# Minibinder design against a Rhamnaceae ADP-ribosyl cyclase/cyclic ADP-ribose hydrolase

Target sequence: MTGTESHSLKHDVFLSFRCEDTRTGFTDHLYHALHQKAIDTFRDNEGLERGEAVWPGIKMGIQESRFAIVVLSEKYATSSWCLDEVAKIVKYCNLDRRRTSIPIFYHVEPNHVRNQTGTFGEPFTVKHKDQNVDTVNKWRNALTQVADIEPHWELKQGRVIIH

Starting binder: MPSPDKLERIIEAYEERLEKNSSKETQELLRKVLYIINAKNERFQRLERAISEPEEEEERRRRRRRQ

Structure prediction before any mutation:
Amino acid sequence: MTGTESHSLKHDVFLSFRCEDTRTGFTDHLYHALHQKAIDTFRDNEGLERGEAVWPGIKMGIQESRFAIVVLSEKYATSSWCLDEVAKIVKYCNLDRRRTSIPIFYHVEPNHVRNQTGTFGEPFTVKHKDQNVDTVNKWRNALTQVADIEPHWELKQGRVIIH
Amino acid sequence: MPSPDKLERIIEAYEERLEKNSSKETQELLRKVLYIINAKNERFQRLERAISEPEEEEERRRRRRRQ
């Protein structure tokens, strides 16, 4: 049984990120560079910024993208929206090896994402302490799976210098 | 800081995860995406390092105060 590349994919890349954490413009610059190379990239800042349930459009965007770039940052996992995204992304990449997810660790340690510990895990645990256990386990499994993708990119936090 | 060899190892790892019968278009797309990610990661890492470099001069100033 062979997978088919001819399935009608609407997008080349889905970009999953927490807008609040990437205020230095990293994701905007990445998006722009992809666009300049004619790589069709799905990015939905507005849904994440508003906290609105635009899930059907986002789910379709994930389903119809060849690759997913996941920018894992400190507050990424405090958003149930982002967690639902990464869970869907890893599910499709496991079901269809013609797709892959590409993690970028933005100012977070990969091991902290993998294990939901440290400065990444504390906000996750606090935010979702009252959430359904099965849902939390699904999210943890997704974070572990995406963090197990190696090799990967890390962007280390620099210090802010006061002028 | 990835060297050219490190970037090629990264690309090979991702290419190996794709199914072998993936189209040439898919393989080329993956490679383009990975090059762009690498370039932006390097640029932003350099920018963040440049912001941090003056701290070493502040360390020298601190030493003078202790004397």
């Amino acid at each position: 049984m062979t997978g088919t590349e001819s399935h009608s994919l609407k997008h080349d890349v889905f970009l999953s990120f927490r807008c609040e954490d990437t205020r230095t413009g990293f994701t905007d610059h990445l998006y722009h560079a992809l666009h300049q190379k004619a790589i069709d990239t799905f990015r939905d800042n507005e849904g994440l910024e508003r906290g609105e349930a635009v899930w059907p459009g986002i789910k379709m965007g994930i389903q119809e993208s060849r690759f997913a770039i996941v920018v894992l940052s400190e507050k990424y996992a405090t958003s149930s929206w982002c967690l639902d995204e990464v869970a869907k992304i890893v599910k499709y990449c496991n079901l269809d090896r013609r797709r892959t997810s590409i993690p970028i660790f933005y100012h977070v340690e990969p091991n902290h994402v993998r294990n939901q510990t440290g400065t990444f895990g504390e906000p996750f645990t606090v935010k979702h302490k009252d959430q359904n256990v099965d849902t939390v386990n699904k999210w943890r499994n997704a974070l572990t799976q995406v963090a197990d993708i190696e090799p990967h990119w890390e962007l280390k936090q620099g210090r802010v210098i006061i002028h | 800081m990835p060297s050219p060899d490190k970037l090629e190892r990264i690309i090979e790892a991702y290419e190996e995860r794709l199914e072998k019968n993936s189209s040439k278009e898919t393989q080329e797309l993956l490679r383009k995406v990975l090059y762009i990610i690498n370039a932006k990661n390097e640029r932003f890492q350099r920018l963040e390092r440049a912001i941090s470099e003056p701290e070493e001069e502040e360390e020298r100033r601190r030493r003078r105060r202790r004397q």

Every structure and effect on binding described here is computed rather than measured.

## 1. Y14N/I37T/Q45K/E55A

This candidate is predicted to bind far less strongly than the starting design, and has no reliable pose. Originally, Tyr14 in the binder's first helix rests on target Ile102, Ile149 and Pro151, while Ile37 in its second helix meets target Ile69, Ile102, Ile104 and Trp153. Shrinking both may cost hydrophobic contact, but no single swap can be blamed.

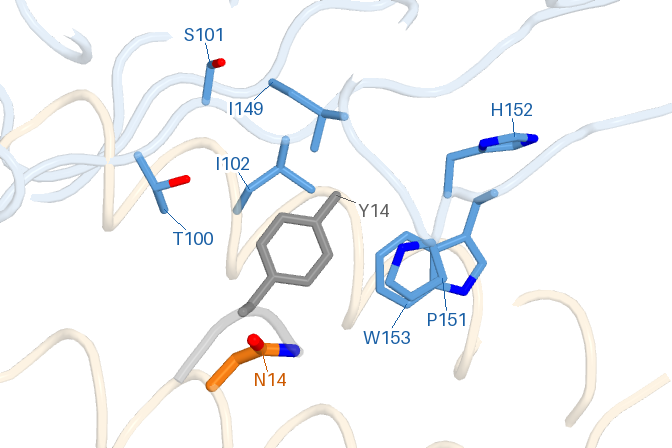
Y14N laid onto the earlier pose near target Ile102, Ile149 and Pro151, with the old side chain gray, the new one orange and target residues blue. These views use one predicted model apiece and draw its polar contacts as dashes; the text counts only contacts that most of the models share.

## 2. I36A/E55A

With I36A/E55A, predicted affinity falls far below that of the best design so far. Binder Ile36 lies against Ala33, Leu34 and Lys37 on a target helix, whereas binder Glu55 only grazes the target. Alanine would cover less of that helix, though the uncertain pose leaves the cause open.

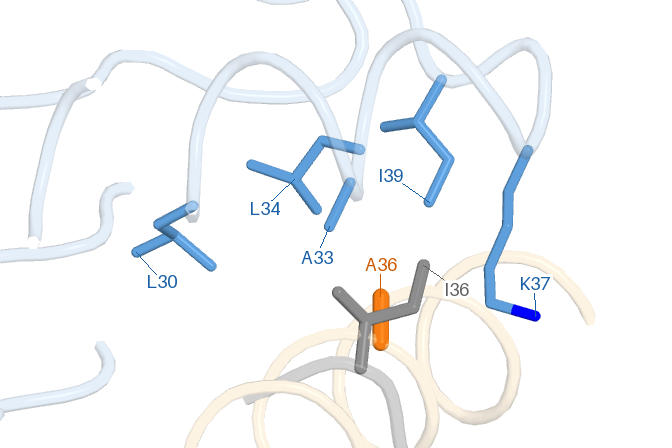
I36A beside target Ala33, Leu34 and Lys37.

## 3. Y14N/I36V

Y14N/I36V is modelled as a much weaker binder than the best design so far, again without a dependable pose. It removes the binder's ring from target Pro151 and shortens the side chain facing target Leu34. Trimming both helices together may be too much.

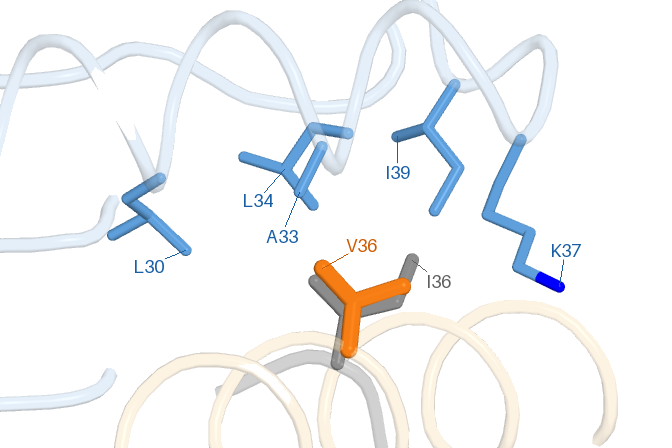
I36V beside target Ala33, Leu34 and Lys37.

## 4. K40V/N41F

If tested, K40V/N41F is expected to come out ahead of the best design so far. Binder Val40 keeps the lysine's contacts with target His29 and Leu30 and adds Phe26. Binder Phe41 gives up the asparagine's hydrogen bond to the target Glu154 backbone, but lies along Trp153, Glu154 and Leu155.

Nonpolar side chains plausibly suit this largely hydrophobic surface, enough to offset backbone hydrogen bonds also lost by binder Gln45 and Glu48. Both swaps carry forward, their separate contributions unknown.

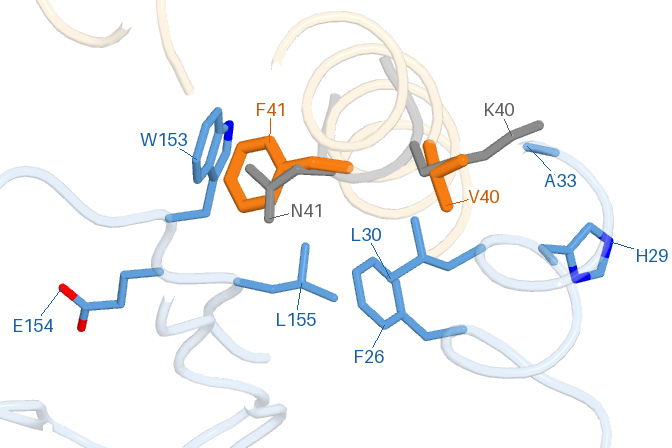
K40V/N41F with target Phe26, His29, Leu30, Trp153 and Leu155.

## 5. R17Y/I36L/V40W/R43A

This variant is computed to bind far more weakly than the best design so far. Binder Tyr17 loses the arginine's hydrogen bond to the target Glu150 backbone, and Ala43 loses a faint touch on target His29. Binder Leu36 and Trp40 keep their predecessors' partners, yet Val33 and Ile37 slip off target Val13 and Ile104, respectively. The bulky tryptophan may be unsettling the helix.

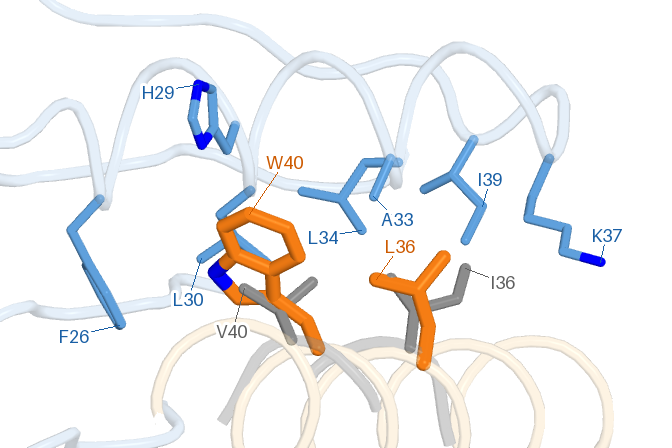
I36L/V40W with target Phe26, His29, Leu30 and Leu34.

## 6. L18P/N38G/Q45I/E48D

Modelled affinity for this candidate is lower than for the best design so far. Binder Pro18, in the loop between the helices, leaves target Arg98. Binder Gly38 cannot make the asparagine's hydrogen bond to target Trp153, and the shorter Asp48 no longer reaches target His107. Binder Ile45 adds target Val160, but the pose shifts and the first helix loses contacts, probably outweighing that gain.

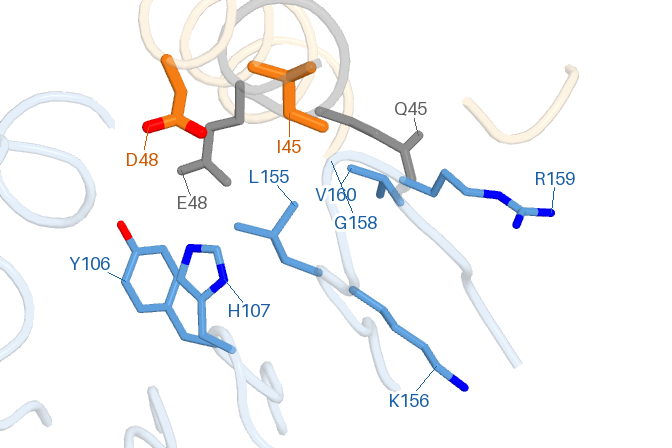
Q45I/E48D near target His107, Leu155 and Val160.

## 7. N21D/I37T

N21D/I37T is predicted to be about as effective a binder as the best design so far, which stays unchanged. Binder Thr37 retains target Ile104 and Trp153 while letting go of Ile69 and Ile102, and Asp21 in the binder loop just brushes target Arg98. The hydrophobic patch apparently tolerates a smaller branched residue.

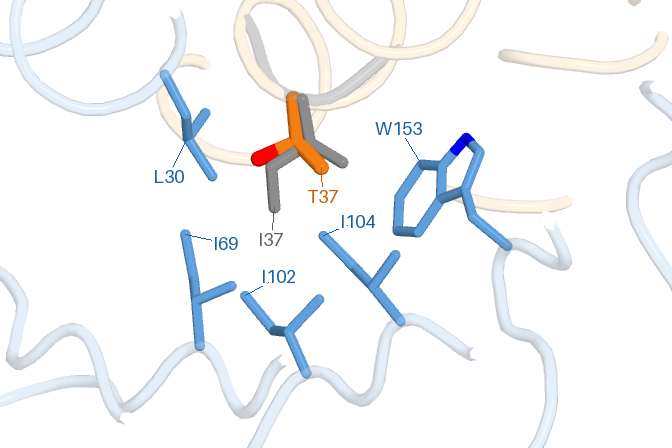
I37T among target Ile69, Ile102, Ile104 and Trp153.

## 8. K32R/Q45K

In a test, K32R/Q45K should come out level with the best design so far, according to the prediction. Binder Arg32 stays on target Ile39 and adds a hydrogen bond to the target Lys37 backbone, while binder Lys45 leans on target Leu155 as glutamine does. The extra bond brings no evident gain, and neither swap is kept.

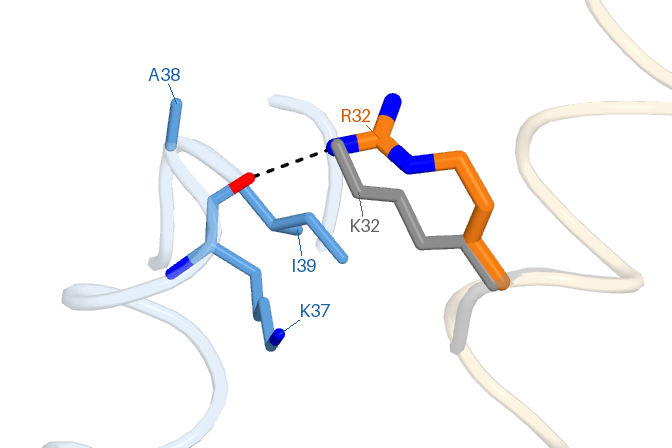
K32R beside target Lys37 and Ile39.

## 9. I37M/V40N

The I37M/V40N variant is expected to bind less strongly than the best design so far. Binder Met37 preserves the isoleucine's partners, but Asn40 touches only target Leu30, giving up Phe26 and His29. A polar amide on this hydrophobic spot is the likelier problem, although binder Asn38 also packs less against target Trp153.

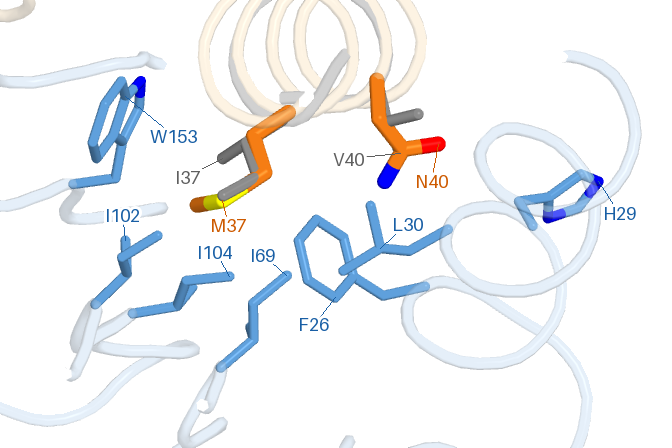
I37M/V40N with target Phe26, Leu30, Ile102 and Trp153.

## 10. P2S/L29K/N38L/E56Q

These swaps lower predicted affinity relative to the best design so far. Binder Lys29 forms a salt bridge with target Asp12 but loses the leucine's contact with target Ile39. Binder Leu38 still touches target Trp153 but cannot hydrogen-bond to it. Binder positions 2 and 56 hardly engage the target. The new charge pair seems not to repay the losses.

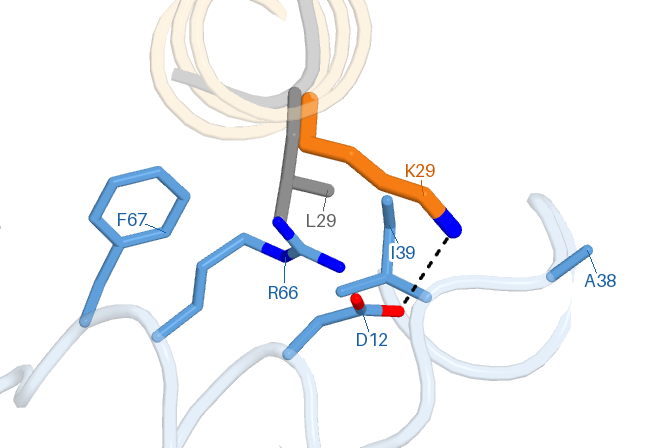
L29K among target Asp12, Ile39, Arg66 and Phe67.

## 11. V33W/F41W/F44V/S52W

This candidate is computed to be a far weaker binder than the best design so far, with no trustworthy pose. Binder Val33 sits among target Val13, Leu34 and Ile39, where tryptophan may not fit. Enlarging binder Phe41 and removing the Phe44 ring from target Phe26 and His29 could add to the disruption.

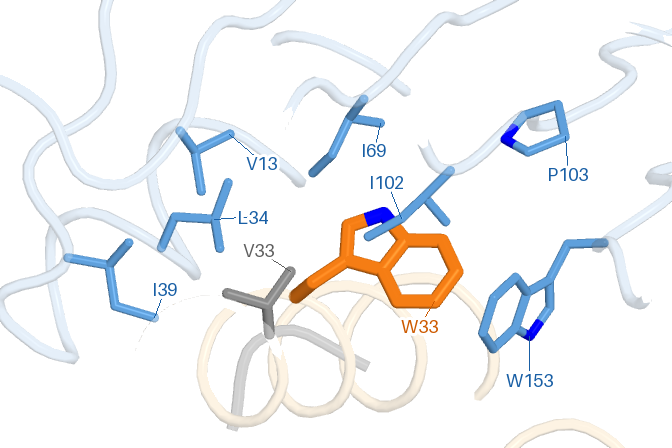
V33W laid onto the earlier pose, near target Val13, Leu34 and Ile39.

## 12. L18I/S22A/F44H/R49N

The prediction puts this candidate ahead of the best design so far. In the binder loop, Ile18 reaches target Phe67 and Thr100 as well as Arg98, and Ala22 settles against that arginine. Binder His44 keeps a ring on target Phe26, leaves Gly25, gains Leu155 and hydrogen-bonds to His29. Binder position 49 makes no lasting contact either way.

Binder Gln45 and Glu48 also recover their hydrogen bonds to the target backbone at Lys156 and Gly158. A snugger loop and a ring that can hydrogen-bond may both help, and all four swaps carry forward.

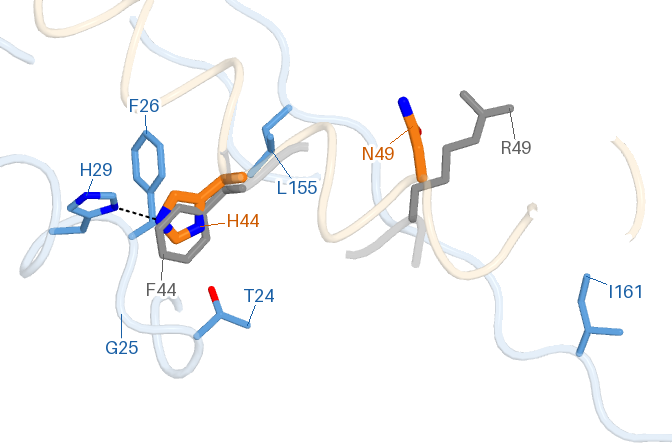
F44H/R49N, with target Phe26, His29 and Leu155.

## 13. L30Y/V33P/L34K/F41L

This variant is predicted to bind much less strongly than the best design so far, and its pose is unresolved. Binder Leu30 normally meets target Phe67, and binder Leu34 covers target Ile102 and Trp153. Lysine brings charge to that nonpolar patch, proline at 33 may distort the binder helix, and leucine at 41 removes the ring beside target Trp153. Any of these could contribute.

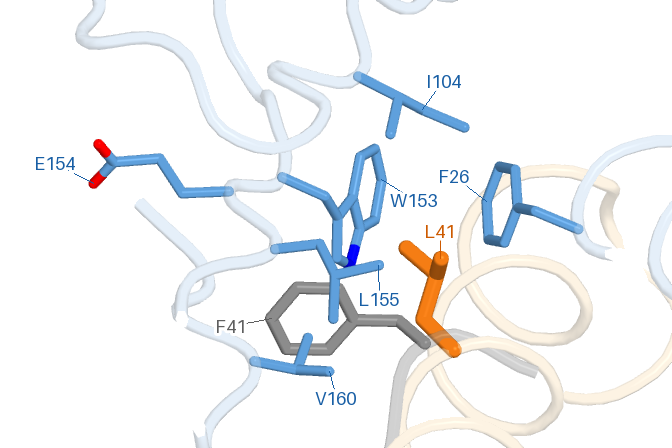
F41L beside target Trp153, Glu154 and Leu155.

## 14. N21D/I36T

With N21D/I36T, computed affinity roughly matches the best design so far, and neither swap is kept. Binder Asp21 has no stable partner. Binder Thr36 holds target Ala33 and Leu34 but releases Lys37, whose backbone now bonds to binder Lys32. Size alone therefore seems not to explain the earlier losses involving position 36.

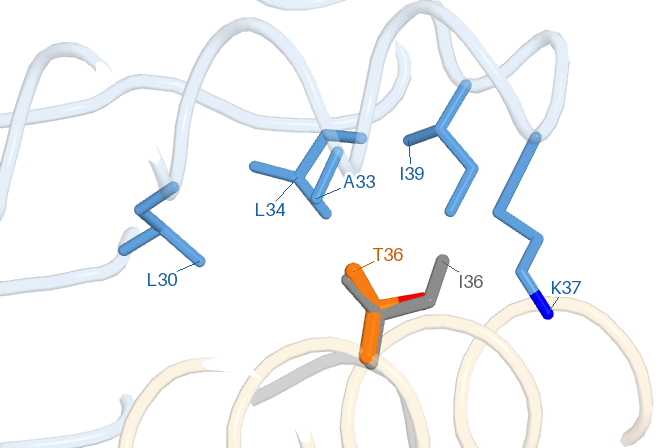
I36T beside target Ala33, Leu34 and Lys37.

## 15. Y14R/E19D/T26S/R43E

This candidate is modelled as a far weaker binder than the best design so far. Binder Arg14 hydrogen-bonds to the target backbone at Ser101 and Pro151 but abandons Ile102 and Ile149. Binder Ser26 gains a bond to target Glu5 while losing Phe67, Asp19 picks up target Arg97 and Arg98, and Glu43 leaves target His29. The added polar contacts apparently fail to compensate for packing lost across several sites.

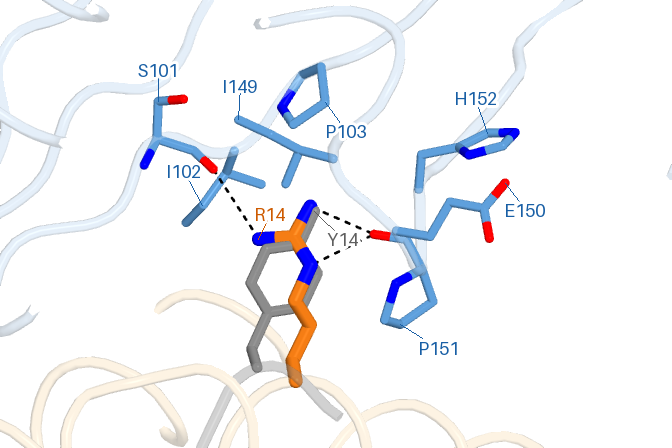
Y14R near target Ser101, Ile102, Ile149 and Pro151.

## 16. P4E/Y14N/I37T/R43Y

If tested, this candidate is expected to finish about level with the best design so far, so it is not adopted. Binder Asn14 only skims target Ile102 and its neighbours, Thr37 meets target Leu30 and Trp153, Tyr43 stays on target His29, and Glu4 remains free. New contacts from binder Lys6 and Ile10 to target His152 may compensate. Y14N and I37T, both present in the first candidate, are thus tolerated in this setting.

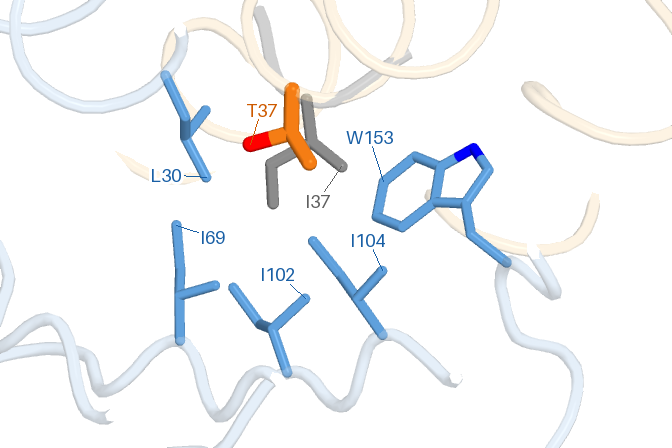
I37T among target Leu30, Ile102, Ile104 and Trp153.

## What the predictions favor

The best design overall is candidate 12, which has a confidently modelled interface and carries L18I/S22A/K40V/N41F/F44H/R49N relative to the start.

Final binder: MPSPDKLERIIEAYEERIEKNASKETQELLRKVLYIINAVFERHQRLENAISEPEEEEERRRRRRRQ

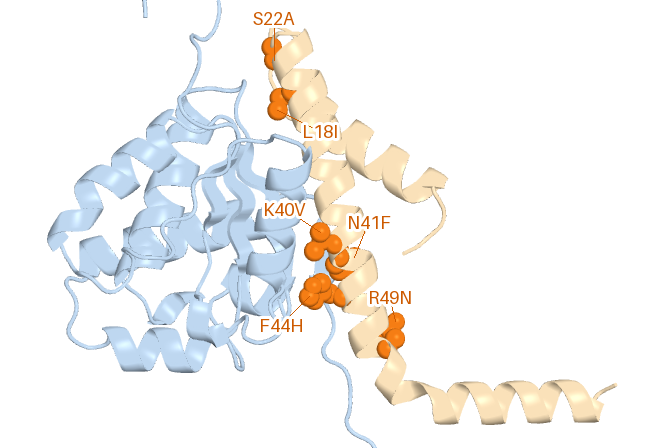
The final complex, with the target pale blue, the binder pale orange and side chains that differ from the start as orange spheres.

The binder's second helix carries most of the interface. The predictions favor aliphatic side chains at binder positions 29, 30, 33 and 34, facing target Ile39, Phe67, Ile102 and Trp153. They also favor compact, nonpolar Val40 on target Phe26 and Leu30, paired with aromatic Phe41 along target Trp153 and Leu155. Binder positions 36 and 37 each accept isoleucine or threonine.

Around this core, the favored design hydrogen-bonds through binder Asn38 to target Trp153, His44 to target His29 and Glu48 to target His107. Its loop sets nonpolar Ile18 and Ala22 against target Arg98. Binder Tyr14 covers target Ile102 and Pro151, though it is replaceable in at least one combination.

The swaps to avoid, all judged in combination, are tryptophan at binder positions 33 or 40, asparagine at 40, proline within the second helix, lysine at 29 or 34, and removal of the amide at 38. Extra hydrogen bonds or salt bridges bring no predicted gain in candidates that also give up substantial hydrophobic packing.